The target is aminoglycoside 3'-phosphotransferase from Bacteroidota.

Target sequence: MDISKDVKNQLDKYFGNYTTTQISGGSTNAELFRVTTDESKSFILKKQIYSNHNVSLKYDYQNYLWLDVKIPVPKIIFYEQLSDFELLCMTELQGKTLEYYFDKIETEEIIKQYAISLKKLHSLKIDNTALVQHLDLKISKARFNLDSGLIDFTDLQPENQTYSPEELFVKLLSIKPSDYELVFTHGDYCFDNLIFDNHNLSGFIDIGNGGIADKYQDIALAVRNIRDNFRPEMVDIFYKVYGLDKPNKNKIEFYILLDEFF

Starting nanobody sequence: QVQLQESGGGLVQAGGSLRLSCAASGSLFRAVWIGWYRQAPGKEREFVAAIKRDGETYYRDSVKGRFTISRDNAKNTVYLQMNSLKPEDTAVYYCAAHRPYGSKRERYWGQGTQVTVSS

This is the structural model for those sequences.
């Protein structure tokens, strides 16, 4: 319920009468608030403290603008940089995360919707105005995280916990792909970043890692999310519905391993 | 509310054996995998062994062949059988359950049990 005067001053520029409610915090450096107006319209305000290892909200802002009217995403109300933090305010999508539905609809239907939604995103025509997620820069960031002690080793998949950090990075480089199928990627494609109103996709959220990259950036994370939450054979439903006749297992392994460094 | 309880630690002579137990709530036992970690004084916590829901097991090289992780689904319990113990195995042993949600991984830790191996 309590917001700082600086945050209130920014909200007052865009809203008449409103109330705010703090939603449980996401990451260590980020806070979420719901802004409710007199007309019972609802908005999401994200406040993020500047940090050298966080992705700035400016990339969320740029990606949402690029995706607007192309695919369901929140509409941006404002983006502001203040001295100590950033603010991103957007419309609240109706519905619940796809994860909310795990115990409410059949698993096969969840995986079908997960695949359909990703196929829609990856089918967008891309141009030179979209952000680019350069693989070599991401690998350099993975190296930085390793060298800086920023990786929680107990958080890795158990098969990776049997290796030293240096052994894992050597493995990463040894399986690096040399070719790419470029699409607009979500960059963090997981069940809690899709909003559904029953059977209808309301939109994609948490898009700050998005941009032009190999489609396997998203496919690999989707495969891991399915394997982590459901029976492994359910991945075959995802492949069929997305349209992967011959899934590239090497790329899937590479992008799953790359994510461990983040 | 959601708890892991370790038991079975103690003092043992080198070459001896101990069996650690990690009892979990039913909801944590549905976790993707459950593992054992250890921390010796002045050192970082390190991986020892893990068992996935499907029964696959993973071991740190230094304990392979000496330690066996197993699970009893009826008791919601994971065990670490430790044989041929060495003084280097002396540490506080922690049980952890890993439950991924979307891109996030929630970890739940027990309070630890001391294992001391004397020469």
């Amino acid at each position: 319920m309590d917001i700082s005067k600086d945050v209130k001053n920014q909200l007052d520029k865009y809203f008449g009468n409103y109330t705010t409610t703090q939603i449980s915090g996401g990451s260590t450096n980020a806070e979420l608030f719901r802004v409710t107006t007199d007309e019972s319209k609802s908005f999401i305000l994200k406040k993020q403290i500047y940090s050298n290892h966080n992705v700035s909200l400016k990339y969320d802002y740029q990606n949402y603008l690029w995706l607007d009217v192309k695919i369901p995403v929140p509409k941006i109300i404002f983006y502001e940089q203040l001295s100590d933090f950033e603010l991103l305010c957007m419309t609240e999508l109706q519905g619940k995360t796809l994860e909310y539905y795990f115990d409410k609809i059949e698993t096969e239907e969840i995986i079908k919707q997960y695949a359909i939604s990703l196929k829609k995103l990856h089918s967008l025509k891309i141009d030179n105005t979209a952000l680019v997620q350069h693989l070599d820069l991401k690998i350099s960031k993975a190296r930085f995280n390793l060298d800086s002690g920023l990786i929680d080793f107990t958080d890795l998949q158990p098969e990776n916990q049997t290796y030293s950090p240096e052994e894992l990075f050597v493995k990463l480089l040894s399986i690096k792909p040399s070719d790419y199928e470029l699409v607009f990627t979500h960059g963090d494609y997981c069940f809690d970043n899709l909003i559904f109103d029953n059977h209808n996709l309301s939109g994609f959220i948490d898009i700050g890692n998005g941009g032009i990259a190999d489609k396997y950036q998203d496919i690999a994370l989707a495969v891991r999310n399915i394997r982590d939450n459901f029976r492994p054979e359910m991945v075959d439903i995802f492949y069929k519905v997305y349209g992967l006749d011959k899934p590239n297992k090497n790329k899937i392994e590479f992008y799953i391993l790359l994510d461990e460094f983040f | 509310q959601v708890q892991l309880q370790e038991s079975g630690g103690g003092l043992v002579q080198a070459g001896g054996s101990l069996r650690l137990s990690c009892a979990a709530s039913g909801s944590l036992f549905r976790a993707v995998w459950i593992g054992w970690y250890r921390q010796a004084p002045g050192k970082e916590r390190e991986f020892v062994a893990a068992i996935k829901r499907d029964g696959e097991t993973y071991y740190r090289d230094s304990v392979k062949g000496r330690f066996t992780i197993s699970r009893d689904n009826a008791k919601n319990t994971v065990y670490l059988q430790m044989n041929s113990l060495k003084p280097e195995d002396t540490a506080v042993y922690y049980c952890a359950a890993h439950r991924p949600y979307g891109s996030k991984r929630e970890r739940y830790w027990g309070q630890g049990t001391q294992v001391t191996v004397s020469s």

All structures and binding effects here are computed rather than measured, and they could be mistaken.

The first candidate changes arginine 107 to phenylalanine in the binder's CDR3 loop. Arg107 forms salt bridges with the target's Asp152 and Asp155 and a hydrogen bond with Thr154. The replacement is expected to hurt relative to the starting design, which is the reference until something outranks it. Phenylalanine only rests against Thr154, and leaving the aspartates without that positive partner is the likely cost.

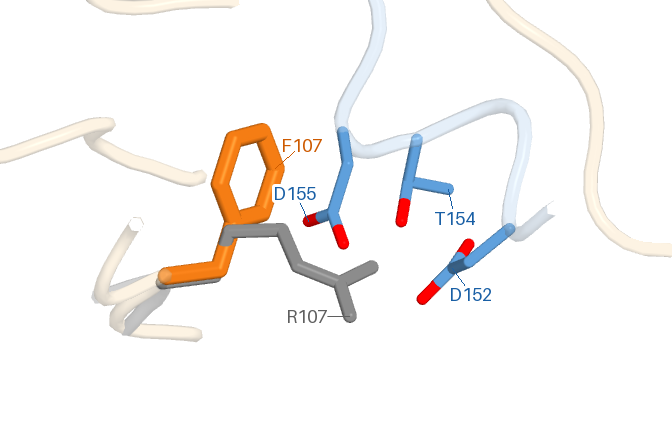
Arginine 107 to phenylalanine, with the old side chain in gray, the new one in orange and target residues Asp152, Thr154 and Asp155 in blue. Here and below, any dashes link polar atoms that lie close in one sampled model; the text follows the consensus of the predictions, so the two can differ.

In CDR1, tryptophan 33 to methionine replaces a ring that lies against the target's Leu156 and Pro158. This candidate ranks far lower. Methionine reaches Pro158 but loses Leu156, suggesting that a thin, flexible chain cannot cover this surface as a broad ring does.

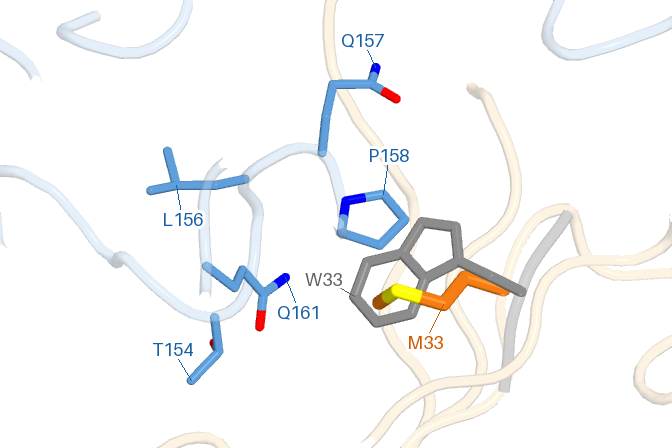
Tryptophan 33 to methionine, beside target residues Leu156, Gln157 and Pro158.

Alanine 50 to valine enlarges a CDR2 residue that also touches the target's Pro158. The candidate is predicted to bind more weakly. Valine keeps that contact, but binder Tyr37 no longer packs against target Gln161, and binder Lys52 loses its salt bridge to target Glu159. The branched side chain may push its neighbors out of place.

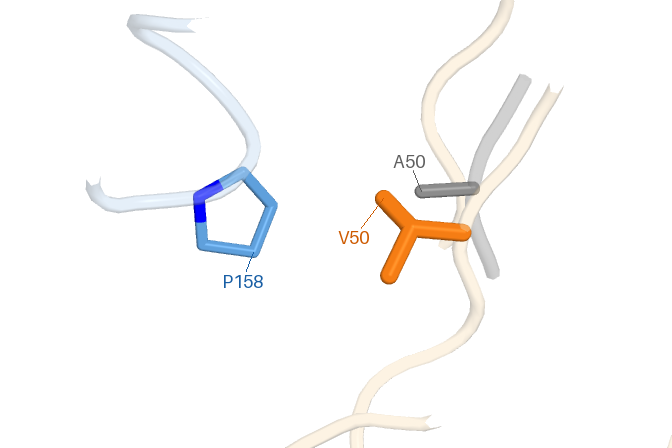
Alanine 50 to valine, next to the target's Pro158.

The next candidate combines tyrosine 59 to lysine in CDR2 with serine 103 to aspartate in CDR3. Tyr59 grazes the target's Thr162, while Ser103 sits against its Cys190. The pair is predicted to be tolerated, with no gain, so the reference stays. Lys59 remains peripheral, and Asp103 lands near the target's Asp188 and Asp206. Those like charges look unfavorable, though the pair shows no net penalty.

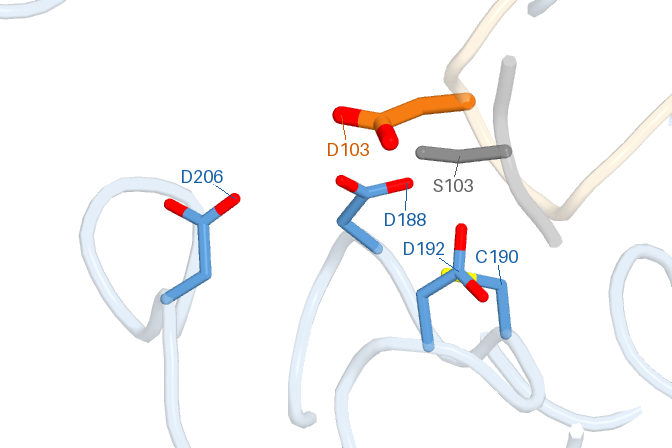
Serine 103 to aspartate, among target residues Asp188, Cys190, Asp192 and Asp206.

Arginine 53 to phenylalanine alters a CDR2 residue that only brushes the target's Asp228 and Asn229. It ranks about level with the reference. The ring finds no lasting contact, and there was probably little to lose.

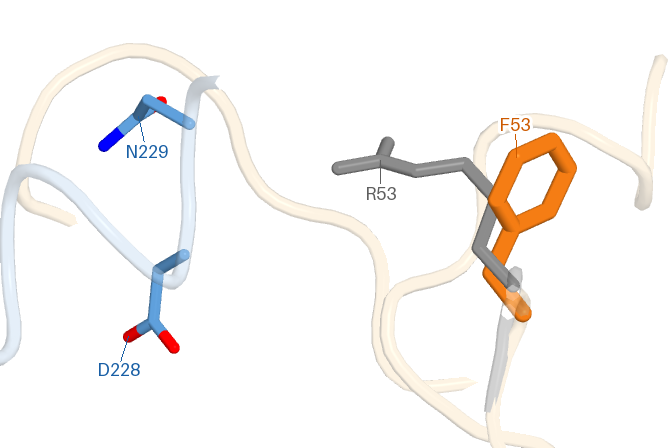
Arginine 53 to phenylalanine, near the target's Asp228 and Asn229.

Tryptophan 33 to arginine comes together with proline 100 to glutamate in CDR3. Trp33 covers the target's Leu156 and Pro158, and Pro100 leans on its Asp228. The combination is predicted to be severely damaging. The binder can no longer be placed reliably, so its new contacts are unknown. Losing the ring or bringing an acid toward Asp228 could each contribute.

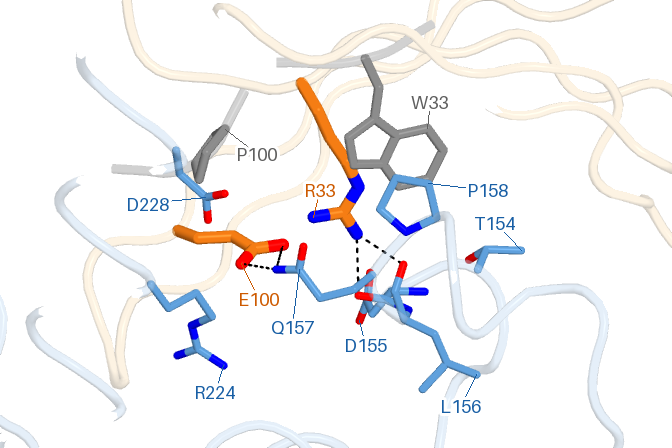
Tryptophan 33 to arginine and proline 100 to glutamate, with target residues including Leu156, Pro158 and Asp228.

Arginine 53 to glutamine revisits the light contact with the target's Asp228 and Asn229. The ranking is essentially unchanged, and the reference stands. Glutamine just skims Asp228, again suggesting that position 53 contributes little in this design.

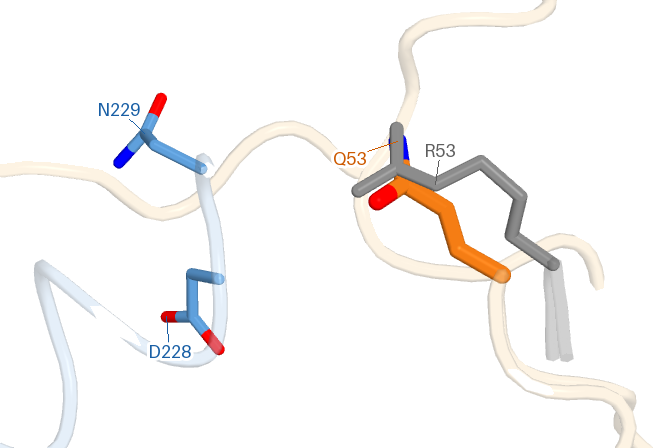
Arginine 53 to glutamine, near the target's Asp228 and Asn229.

Serine 103 to histidine puts a larger polar group where serine touches the target's Cys190. The candidate ranks higher and becomes the reference. His103 keeps Cys190, packs against and hydrogen-bonds to target Asp188, and bonds through its backbone to target Arg224. Elsewhere, binder Arg53, Gly102 and Lys104 gain hydrogen bonds to target Arg227, Asn225 and Asp259, respectively, while binder Tyr101 leaves target Glu99. A ring that can donate a hydrogen bond seems to suit this acidic spot.

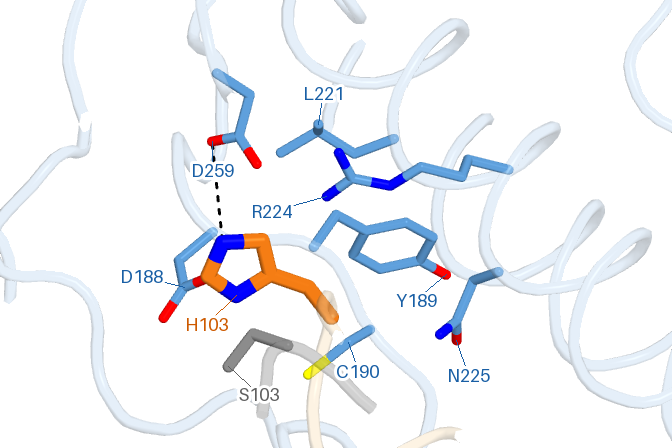
Serine 103 to histidine, with target residues including Asp188, Cys190 and Arg224.

With His103 in place, the next replacement is lysine 52 to tyrosine in CDR2. Lys52 lies along the target's Pro158 and forms a salt bridge with Glu159. The change is predicted to be advantageous and joins the reference. Tyrosine retains Pro158 and hydrogen-bonds to Glu159. Aromatic rings often stack well on proline, which may more than repay the lost charge pair.

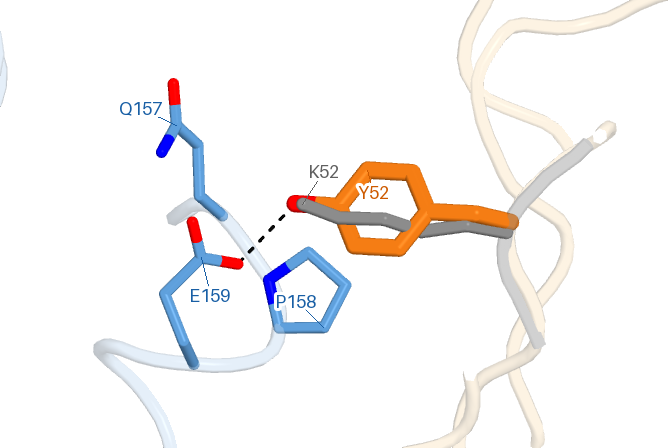
Lysine 52 to tyrosine, beside the target's Gln157, Pro158 and Glu159.

Arginine 105 to lysine changes the shape of a positive CDR3 residue. Arg105 hydrogen-bonds to the target's Gln157, pairs with its Asp228 and lies against its Arg224 despite their like charges. This candidate is predicted to bind much more weakly. The binder shifts, Lys105 touches only target Asp155, and binder Arg53 and Pro100 lose contacts. Arginine's flat, branched tip probably links partners that lysine's amine cannot span.

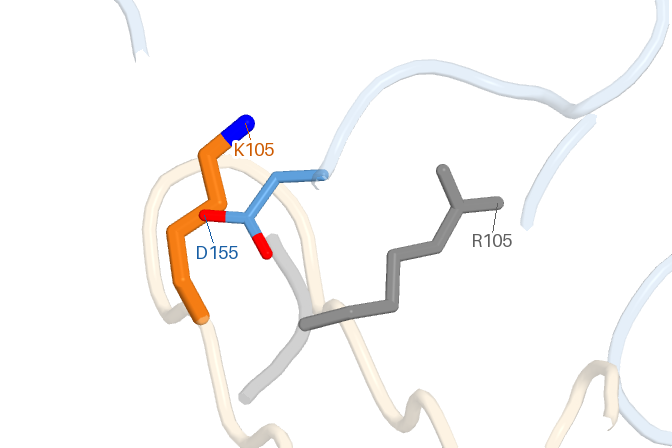
Arginine 105 to lysine near the target's Asp155, with the old binder laid onto the new pose.

Tyrosine 52 to leucine and tyrosine 58 to glycine are tried together. Both CDR2 rings contact the target's Pro158 and Glu159. The candidate ranks far below the reference, and no reliable binding arrangement emerges. Too much aromatic surface may be gone, although the effects of the two replacements cannot be separated.

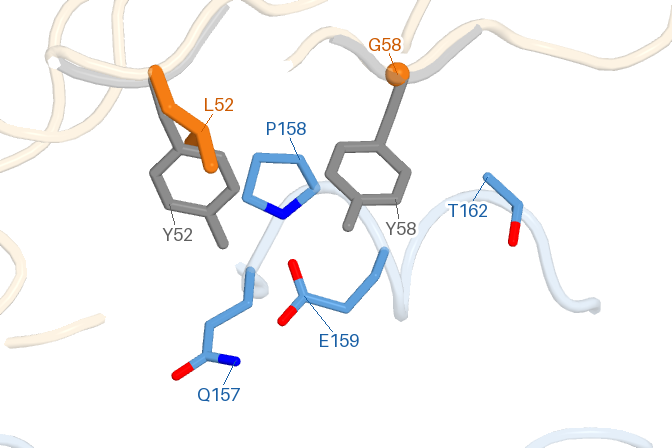
Tyrosine 52 to leucine and tyrosine 58 to glycine, laid onto the earlier design's pose near the target's Pro158 and Glu159.

Another pair is tyrosine 58 to histidine and glycine 102 to phenylalanine. Tyr58 rests on the target's Pro158 and Glu159, and the backbone of Gly102, in CDR3, hydrogen-bonds to its Asn225. Together they are expected to hurt. His58 keeps the same partners, while Phe102 engages target Asp192 instead of Asn225, and binder Arg107 loses some contact with target Thr154 and Asp155. Bulk at 102 may distort the loop, but histidine could share the blame.

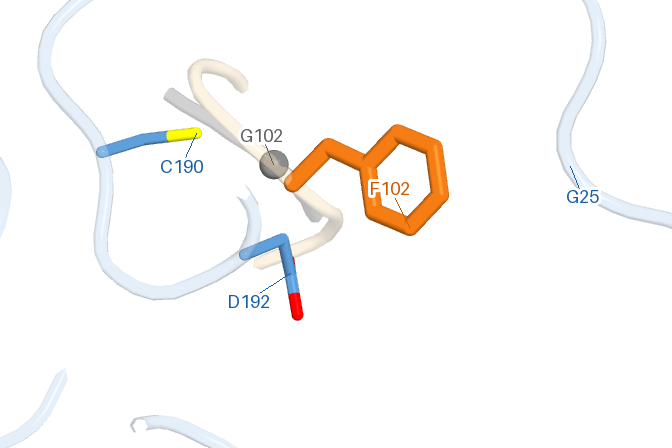
Glycine 102 to phenylalanine, with the target's Gly25, Cys190 and Asp192.

Tyrosine 58 to phenylalanine removes the hydroxyl from the ring touching the target's Pro158 and Glu159. It is predicted to be tolerated, without displacing the reference. Both contacts persist, so the hydroxyl appears dispensable.

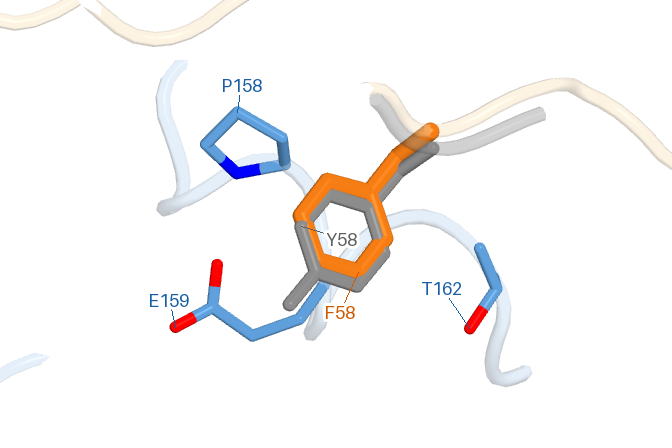
Tyrosine 58 to phenylalanine, beside the target's Pro158, Glu159 and Thr162.

Next come valine 32 to isoleucine in CDR1 and glycine 102 to serine. Val32 touches the target's Asp228, and Gly102 has its backbone bond to target Asn225. The pair is expected to hurt substantially. Ile32 keeps Asp228 and Ser102 hydrogen-bonds to target Asp192, but binder Trp33 loses target Leu156 and Gln157, and binder Arg53 loses target Arg227. Either enlargement might unseat the binder enough to outweigh the new bonds.

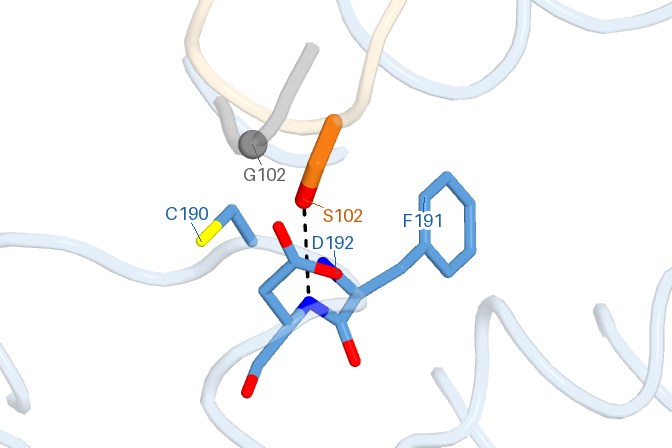
Glycine 102 to serine, with the target's Cys190, Phe191 and Asp192.

Proline 100 to asparagine exchanges a ring that now sits against the target's Asp228 and Asn229 for a polar side chain. It ranks much lower. Asn100 hydrogen-bonds to those same residues, yet binder Trp33 again pulls away from target Leu156 and Gln157, and binder Arg53 from target Arg227. Proline's rigidity probably holds CDR3 in a shape that lets the other loops settle.

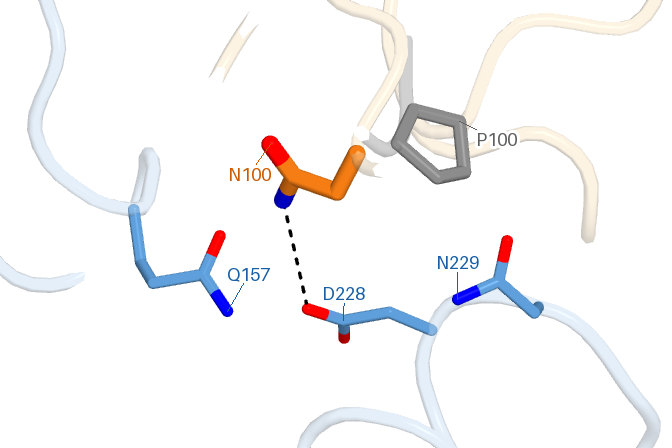
Proline 100 to asparagine, near the target's Gln157, Asp228 and Asn229.

Tyrosine 58 to alanine is paired with arginine 107 to lysine. Tyr58 contacts the target's Pro158 and Glu159, and Arg107 its Asp152, Thr154 and Asp155. The candidate ranks about the same and is not carried forward. Ala58 still reaches Pro158, which binder Phe47 now touches too, and Lys107 preserves the salt bridges and a hydrogen bond to Thr154. Positive charge seems to be the main need at 107, and the ring at 58 looks optional here.

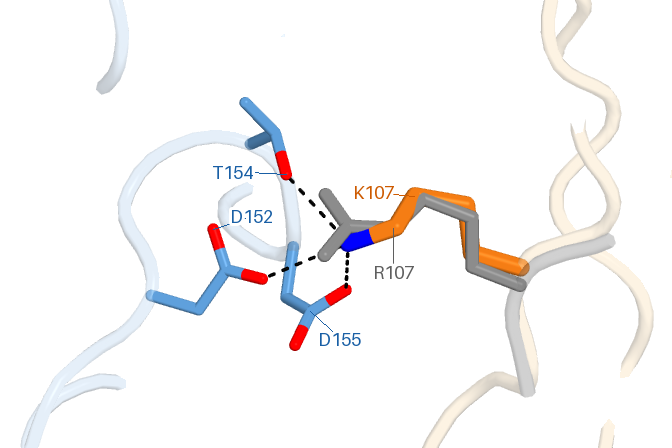
Arginine 107 to lysine, facing the target's Asp152, Thr154 and Asp155.

Tyrosine 101 to serine, in CDR3, is also paired with arginine 107 to lysine. Tyr101 now only grazes the target's Gly25, while Arg107 holds its Asp152, Thr154 and Asp155. This candidate is predicted to bind more tightly and becomes the reference. Lys107 keeps those partners, and the Ser101 backbone hydrogen-bonds to target Asn225 and Asn229. Binder Gly102 trades Asn225 for backbone-to-backbone bonds with target Phe191 and Asp192, while binder His103 and Lys104 give up hydrogen bonds to target Arg224 and Asp259. Shedding a little-used ring may let the loop sit closer, though neither replacement is tested alone.

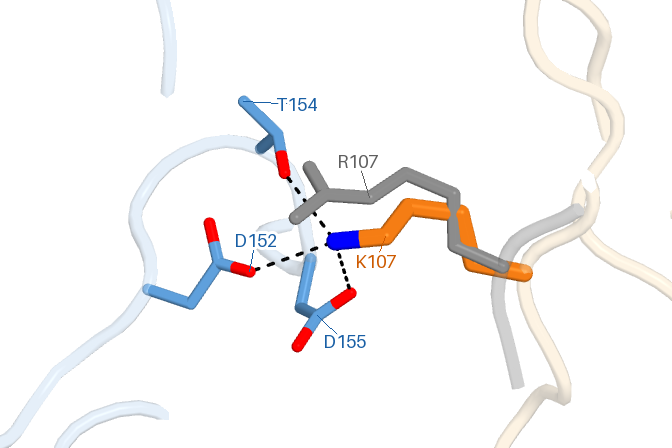
Arginine 107 to lysine in this candidate, with the target's Asp152, Thr154 and Asp155.

That candidate is the best overall. It carries Tyr52, Ser101, His103 and Lys107, ranks far higher than the start and has a confidently predicted interface.

Final sequence: QVQLQESGGGLVQAGGSLRLSCAASGSLFRAVWIGWYRQAPGKEREFVAAIYRDGETYYRDSVKGRFTISRDNAKNTVYLQMNSLKPEDTAVYYCAAHRPSGHKREKYWGQGTQVTVSS

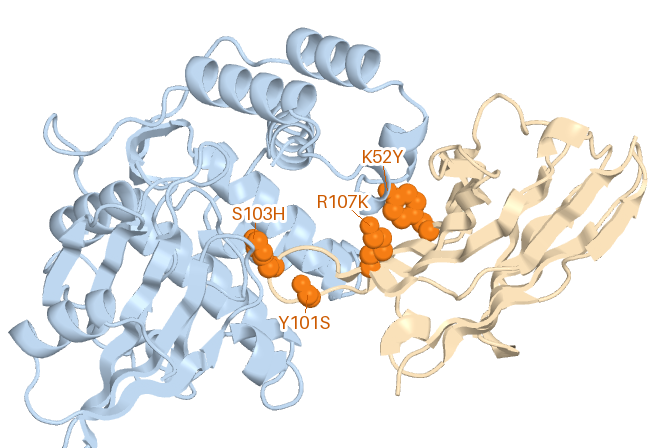
The whole final complex, with the target in pale blue, the binder in pale orange and side chains that differ from the start as orange spheres.

The predictions favor a binder that covers the target's Leu156 to Glu159 stretch with aromatic rings, using tryptophan at 33 and tyrosine at 52 alongside a small alanine at 50. The binder's framework residues Tyr37 and Phe47 meet target Gln161 nearby. Binder position 58 is more forgiving, as are 53 and 59 in the starting design.

In CDR3, they favor histidine at 103 for the target's Asp188, arginine at 105 for its Gln157 and Asp228, and a positive charge at 107 for its Asp152 and Asp155. The best loop has proline at 100, serine at 101 and glycine at 102, with its backbone hydrogen-bonding to the target. The predictions argue against losing Trp33 or Pro100, swapping Arg105 for lysine, removing the charge at 107, and adding bulk at 50 or, less certainly, at 102.